The target is a bacterial transcriptional repressor, possibly a single domain of it: MINKALFARHGLRMTEQRELIYSTFVRMNGHQSVDSVYNECIKRGLRIGKTTIYRTLNLFVKLKLVDMLAIRGFPVLYETKKEHHHHFVCTKCHNIYDIKGCAIRGYMPGSKFHAKYHDIVFYGICDRCYNSDEKR

The starting design is a nanobody: DVQLVESGGGLVQPGGSLRLSCAASESIFSLSVMAWYRQGPGEQRELVAVITSEGITNYADSVKGRFTISRDNAKNMVYLLMSNLRPEDTAVYYCNRLFWEPWGQGTQVTVSS

Folding the sequences together gives this model.
């Protein structure tokens, strides 16, 4: 509980707010929106505004600590920077899953382009939802 | 006044190892997210490794698997164990609180054939 008494007091400096956002974010893990980080901060007794969280998460993206995810049908999501991976979206439960490895396996878009990165998102039914439907 | 003292740099051959140390004042260290940065000749300072007060770590892609950041909260110390060093790791290394603007003098690491 070393940090709770300090964090419960309002008046945190910008650097302290950024550190708290980073520590909160990495503890939450997974795919997080500004709103989910905001709600977790409130739950932890931290008074940090959504605008500050938004700007801070984007600073983390610029510093390559965090990846930004643009997935159709979702607000902007963030995750800690990991080894290259892709995403699966279950269209029934709306969970987002990490898929390890690279689905392209080094495919290049031709000699005229110098690709720096790619993103792949699959949409379908996760195993849990698929099995649940079969039991009906 | 600067409240960070980096040490442990030096000249090392490719493939070698070094352990950097950072002594931080209590006012910088407690509750902090600590980081190592480096700046090569004519380059911008870049983030190398990060460690939260609880010990959660993150690394730049260029050093992942070769460098290990650690901390001793009782002694207000942060360490960077560098293994399998390469010439491109040559830089001045800085320890700091993440996003803190005042910088120490850093410690020079030179990897030469």
């Amino acid at each position: 509980m070393i940090n709770k008494a300090l964090f419960a007091r309002h008046g945190l400096r910008m650097t302290e707010q950024r550190e708290l956002i980073y520590s909160t974010f990495v503890r939450m893990n997974g795919h997080q929106s500004v709103d989910s980080v905001y709600n977790e901060c409130i739950k932890r007794g931290l008074r940090i505004g959504k605008t500050t969280i938004y700007r801070t998460l984007n600073l983390f993206v610029k510093l390559k600590l965090v990846d930004m995810l643009a997935i159709r049908g979702f607000p902007v999501l963030y995750e800690t920077k990991k080894e290259h991976h892709h995403h699966f979206v279950c269209t029934k439960c709306h969970n987002i899953y990490d898929i390890k490895g690279c689905a392209i396996r080094g495919y290049m878009p031709g000699s005229k382009f110098h690709a720096k990165y790619h993103d792949i998102v699959f949409y379908g039914i996760c195993d849990r939802c698929y099995n649940s439907d079969e039991k009906r | 006044d600067v409240q960070l003292v980096e040490s442990g740099g030096g000249l090392v051959q490719p493939g070698g190892s070094l352990r950097l140390s950072c002594a931080a004042s209590e006012s910088i260290f407690s509750l902090s997210v600590m980081a190592w940065y480096r700046q090569g000749p004519g380059e911008q300072r870049e983030l190398v490794a990060v460690i939260t007060s609880e010990g959660i770590t993150n690394y730049a892609d260029s050093v992942k698997g070769r460098f290990t950041i650690s901390r001793d909260n009782a002694k207000n110390m942060v360490y960077l164990l560098m293994s399998n060093l390469r010439p491109e790791d040559t830089a001045v290394y800085y320890c700091n609180r993440l996003f803190w603007e005042p910088w120490g003098q850093g410690t020079q690491v030179t990897v030469s054939s």

Numbering runs sequentially along each chain rather than by an antibody scheme. All structures and outcomes here are computed, not measured.

The nanobody's CDR1 places V33 against the target's E19 and Y22. In CDR2, V50 and T52 meet Y22, E54 pairs with R27, I56 covers V26, and N58 reaches L65, as does framework L47. In CDR3, R97 forms a salt bridge with E19, while F99 nestles among R18, L59, F60 and L63. Mutations are always in the nanobody, and each mutant is built on and compared with the best design so far, called the reference.

## Mutant 1

Q: Binder V33 lies against target E19 and Y22, its backbone hydrogen-bonding to E19, and I56 rests on V26. Should we worry about V33L/I56T?

A: Yes, binding is predicted to worsen sharply, and the reference stays. No reliable complex emerges. Leucine may fit differently from valine, and threonine offers V26 less hydrophobic surface, but their effects cannot be separated.

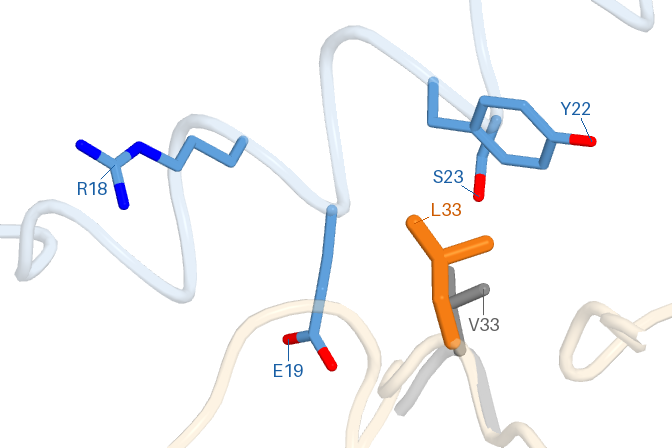
V33L overlaid on the reference pose near E19 and Y22, with old side chains gray, new ones orange and target residues blue. Here and below, any dashes link polar atoms that lie close in one sampled model; the text counts only contacts that most of the models share.

## Mutant 2

Q: Binder L31 grazes target L6 and E19, S53 has no steady partner, and N58 touches L65 and hydrogen-bonds to its backbone. Does L31G/S53P/N58R raise, lower or preserve binding?

A: It lowers predicted binding greatly. The placement is uncertain, though arginine may be too long and charged for the spot beside L65.

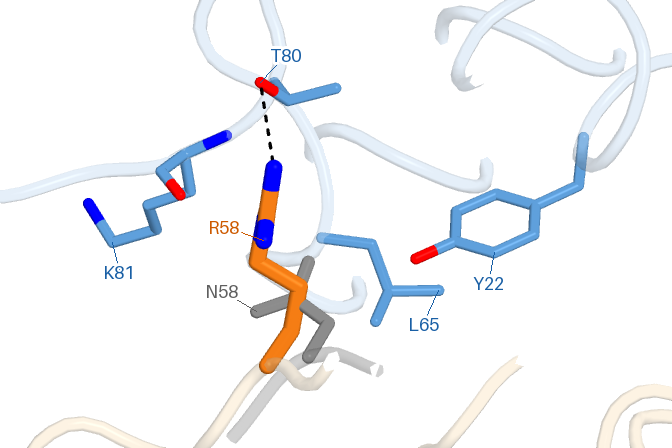
N58R with target Y22, L65 and K81.

## Mutant 3

Q: Binder S32 brushes target E19, and I56 covers V26. Is S32G/I56G a gain in affinity?

A: No, predicted affinity falls steeply. The model finds no convincing fit. Glycine leaves no side chain to cover V26, and both loops may become floppier.

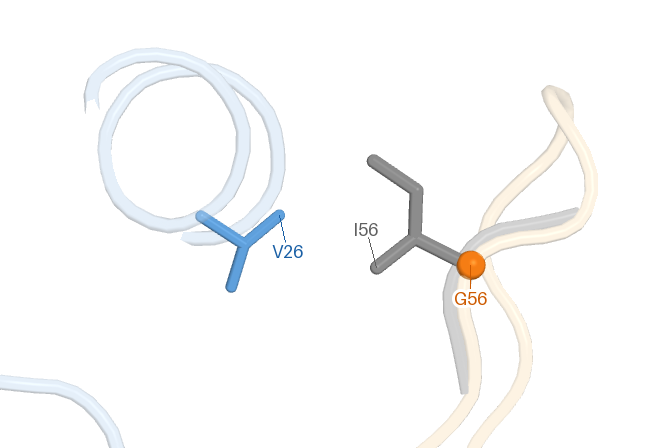
I56G overlaid beside target V26.

## Mutant 4

Q: Binder V33 meets target E19 and Y22, and I56 meets V26. Is V33I/I56L cause for concern?

A: Yes, expected binding is far worse. Both changes are conservative, and with no dependable structure, the contacts cannot explain the loss.

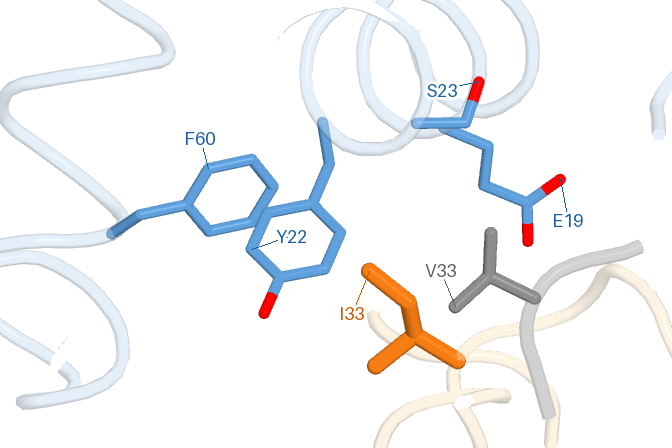
V33I with target E19, Y22 and F60.

## Mutant 5

Q: Binder I56 contacts target V26, and N58 bonds to the L65 backbone. What does I56R/N58S do to binding?

A: It lowers it substantially in the prediction. The docking is unresolved. Arginine would bring charge to hydrophobic V26, near positive R27, and serine may be too short to reach L65.

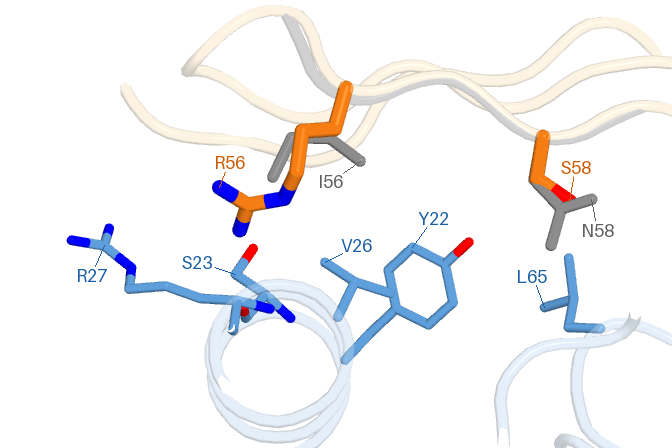
I56R and N58S overlaid near target V26, R27 and L65.

## Mutant 6

Q: Binder V50 touches target Y22 and L65, while F99 sits among R18, L59, F60 and L63. Does V50L/F99R improve affinity?

A: No, computed affinity drops heavily, with no trustworthy arrangement. A cation plausibly suits that largely hydrophobic pocket poorly, especially beside R18, although V50L may contribute.

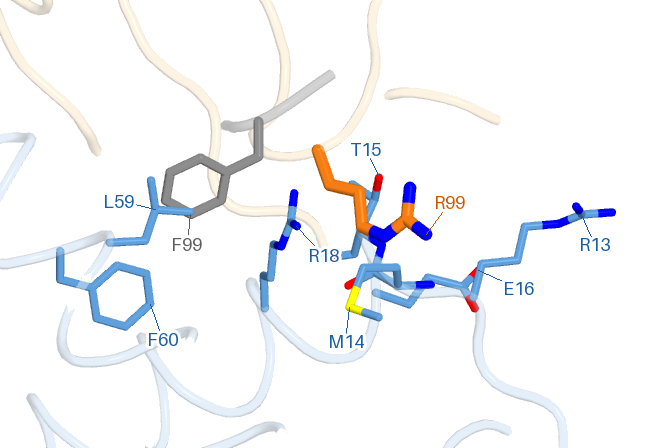
F99R overlaid among target R18, L59 and F60.

## Mutant 7

Q: Binder N58 hydrogen-bonds to the target's L65 backbone, and W100 skims T15. Could N58V/W100F wreck binding?

A: Yes, binding is predicted to be much poorer. The nanobody cannot be placed reliably. Both replacements lack side-chain hydrogen-bonding groups, which may matter in this combination.

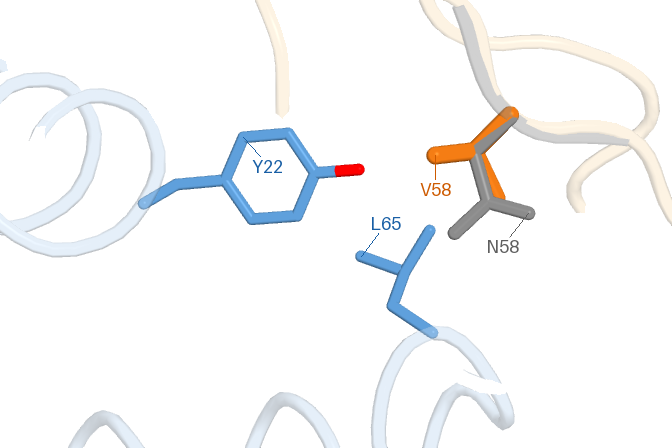
N58V overlaid near target Y22 and L65.

## Mutant 8

Q: Binder L31 grazes target L6 and E19, S53 lacks a steady contact, and E54 pairs with R27. Does L31D/S53T/E54F raise, lower or preserve binding?

A: It lowers modelled binding severely, leaving the geometry uncertain. Phenylalanine cannot keep the salt bridge, and aspartate near acidic E19 could be repelled.

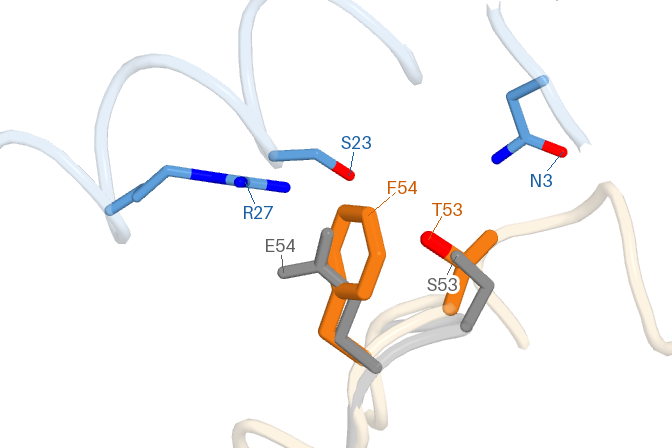
E54F and S53T overlaid near target S23 and R27.

## Mutant 9

Q: Binder V33 lies against target E19 and Y22, L98 lightly touches T15, E19 and L65, and W100 skims T15. Is V33K/L98K/W100S an affinity gain?

A: No, predicted affinity is far lower, and no credible complex forms. Although E19 is acidic, burying two lysines near Y22 and L65 probably costs more than the attraction repays.

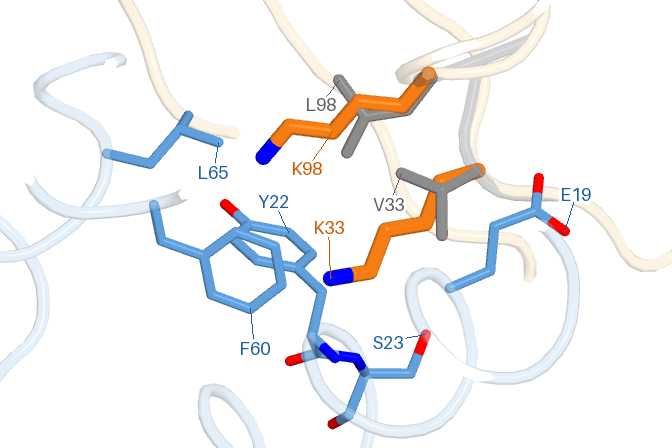
V33K and L98K overlaid near target E19, Y22 and L65.

## Mutant 10

Q: Binder S32 and W100 make only glancing contact, with target E19 and T15 respectively. Should we worry about S32A/W100H?

A: No, it is predicted to enhance binding, and this mutant becomes the reference. A32 still only brushes E19, but H100 settles against T15 and E19. L98 gains Y22, while V50 loses L65, F99 loses L59, and R97 lies less closely against E19. The smaller, polar ring may suit this polar edge, though alanine could also help.

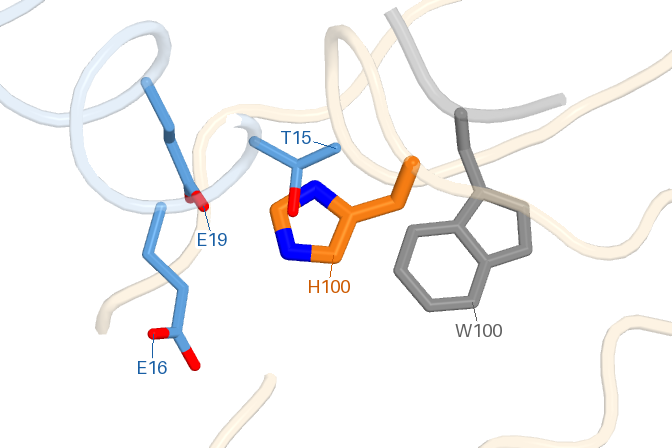
W100H with target T15, E16 and E19.

## Mutant 11

Q: Binder I56 started out beside target V26 and still covers it, while N58 now hydrogen-bonds to Y22 as well as the L65 backbone. How does I56L/N58V affect binding?

A: Expected binding falls a long way, and the new reference stands. The placement is unreliable. Valine gives up both hydrogen bonds, perhaps with nothing here to compensate.

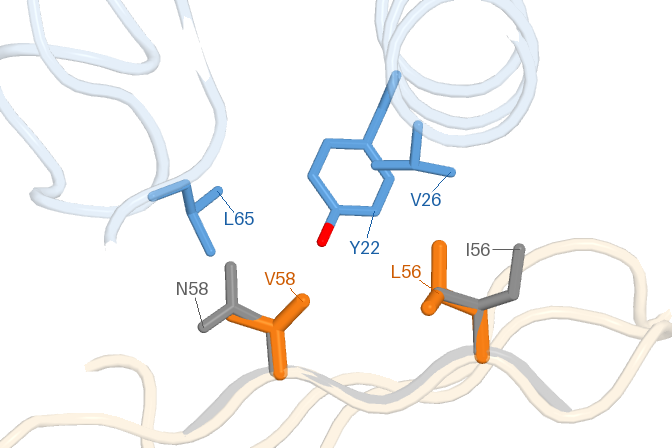
I56L and N58V overlaid near target Y22, V26 and L65.

## Mutant 12

Q: Binder A32 brushes target E19, N58 engages Y22 and L65, and H100 rests against T15 and E19. Does A32S/N58T/H100R increase affinity?

A: No, it reduces predicted affinity. S32 still brushes E19, and T58 keeps the Y22 hydrogen bond but loses L65. R100 gives up histidine's contacts and approaches the target's R13, so repulsion probably adds to the cost.

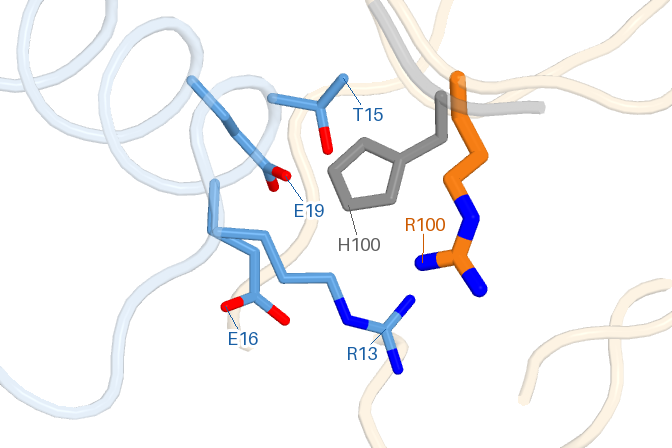
H100R with target R13, T15 and E19.

## Mutant 13

Q: Binder L31 grazes target E19, and T52 lightly touches Y22 and V26. Is L31Y/T52W a risk to binding?

A: Yes, binding is predicted to deteriorate badly. No clear docking emerges, possibly because the large rings crowd the target helix.

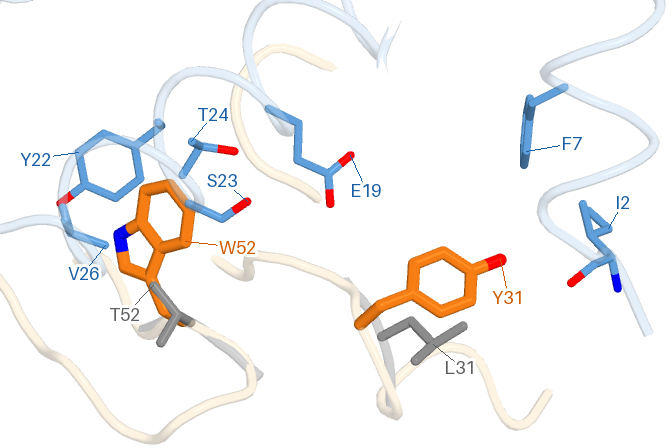
T52W and L31Y overlaid near target E19, Y22 and V26.

## Mutant 14

Q: Binder L31 skims target E19, while H100 contacts T15 and E19. Does L31F/H100L raise, lower or preserve binding?

A: It lowers computed binding greatly, with no dependable structure. Leucine may be a poor match for histidine's polar neighbours, but L31F could be equally responsible.

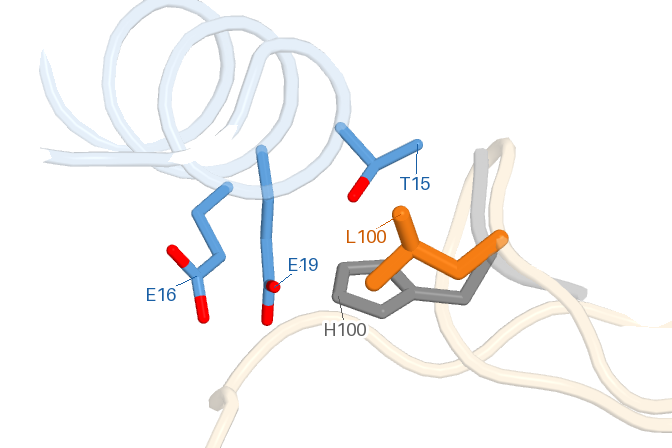
H100L overlaid near target T15, E16 and E19.

## Mutant 15

Q: Binder V33 contacts target E19 and Y22, and N58 hydrogen-bonds to Y22 and the L65 backbone. Is V33I/N58V a gain in affinity?

A: Yes, predicted affinity improves, making this the reference. The nanobody shifts. I33 keeps valine's contacts and reaches F60, while V58 rests on L65. T52 gains L65 and a hydrogen bond to Y22, and E54 trades its R27 salt bridge for contact with Y22. L47 leaves L65, and V50 leaves Y22. Both mutations appeared in losing mutants, so their value seems to depend on their companions, perhaps through this shift.

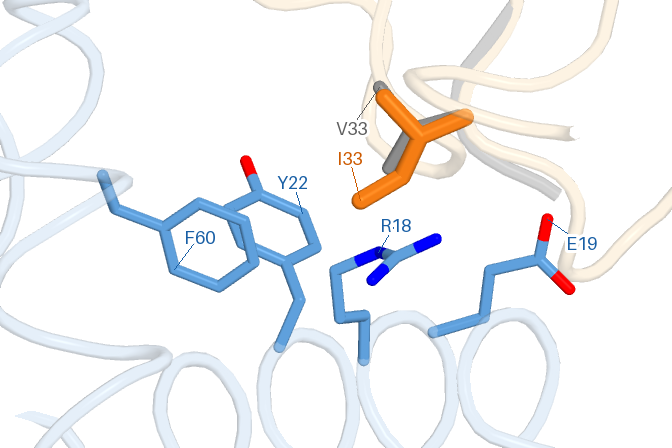
V33I near target E19, Y22 and F60, with the old binder overlaid on the new pose.

## Mutant 16

Q: Binder I28 has no steady partner, S53 brushes target Y22, and I56 now only grazes Y22 and L65. Should we worry about I28N/S53P/I56L?

A: No, binding is expected to strengthen, and this becomes the reference. N28 makes no steady contact, P53 lies against Y22, and L56 reaches L65 and K81. E54 leaves V26 and takes over the Y22 hydrogen bond from T52, which also loses L65. The shifted pose may let proline and leucine, both present in earlier losers, fill space usefully, though no mutation is isolated.

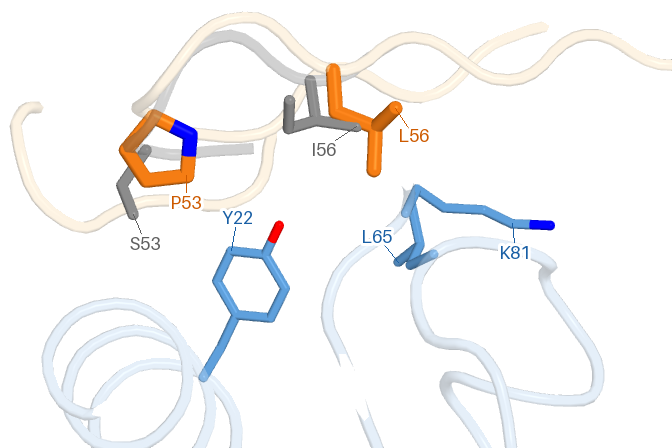
I56L and S53P with target Y22, L65 and K81.

## Mutant 17

Q: Binder E54 hydrogen-bonds to target Y22, L56 contacts L65 and K81, and R97 touches T15 and pairs with E19. What does E54P/L56F/R97M do to binding?

A: It lowers predicted binding drastically, and the reference holds. The arrangement is uncertain. Losing both the hydrogen bond and the salt bridge is a likely cause, and phenylalanine may add crowding.

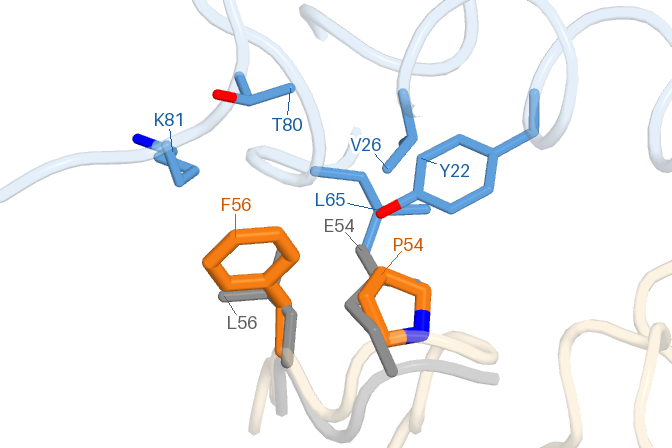
L56F and E54P overlaid near target Y22, L65 and K81.

## Mutant 18

Q: Binder P53 lies against target Y22, and L98 against L63. Does P53D/L98V improve affinity?

A: No, modelled affinity is much weaker, with no convincing complex. Aspartate would put charge against the aromatic ring, and valine may fall short of L63.

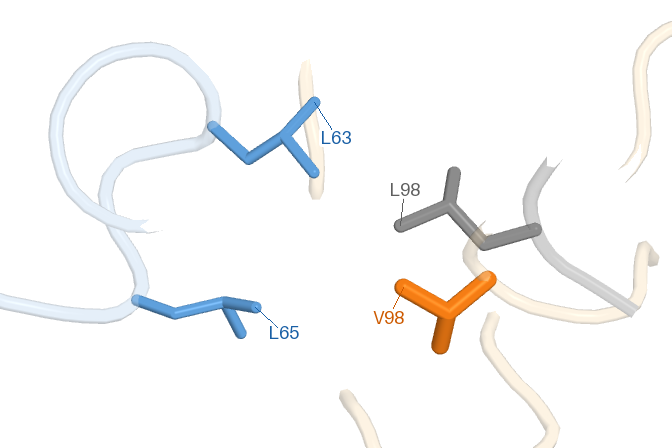
L98V overlaid near target L63 and L65.

## What the predictions favor

The best design is mutant 16, carrying I28N/S32A/V33I/S53P/I56L/N58V/W100H. Its interface is confidently modelled, and its predicted binding is far better than the start's.

Its sequence is: DVQLVESGGGLVQPGGSLRLSCAASESNFSLAIMAWYRQGPGEQRELVAVITPEGLTVYADSVKGRFTISRDNAKNMVYLLMSNLRPEDTAVYYCNRLFHEPWGQGTQVTVSS

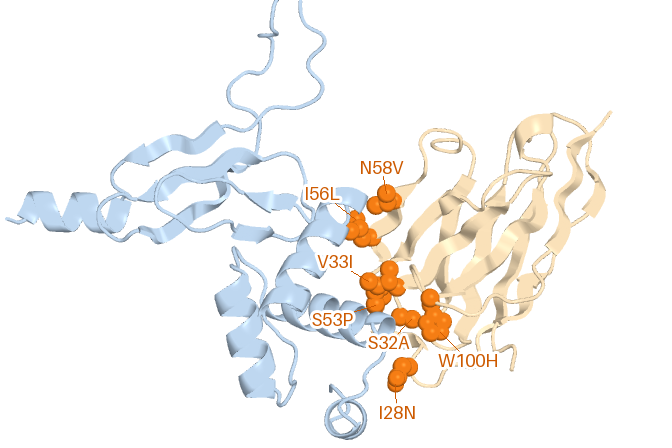
The final complex, with the target pale blue, the binder pale orange and changed side chains as orange spheres.

The predictions favor hydrophobic side chains over the target's nonpolar patch. Binder I33 reaches Y22 and F60, L98 and F99 cover L63 and L59, and V50, L56 and V58 surround L65. Target Y22 also takes compact neighbours, T52 and P53, and a hydrogen bond from E54.

The polar edge favors matching partners: R97 and the backbone of residue 33 for E19, the backbone of F99 for R18, and H100 for a hydrogen bond to T15.

The predictions disfavor charge at binder positions 33, 56, 98 and 99, arginine near the target's R13, and bulky rings at 31, 52 and 56, although each was tried only alongside other changes. Even conservative swaps at 33 and 56 are best judged together with their neighbours and the pose.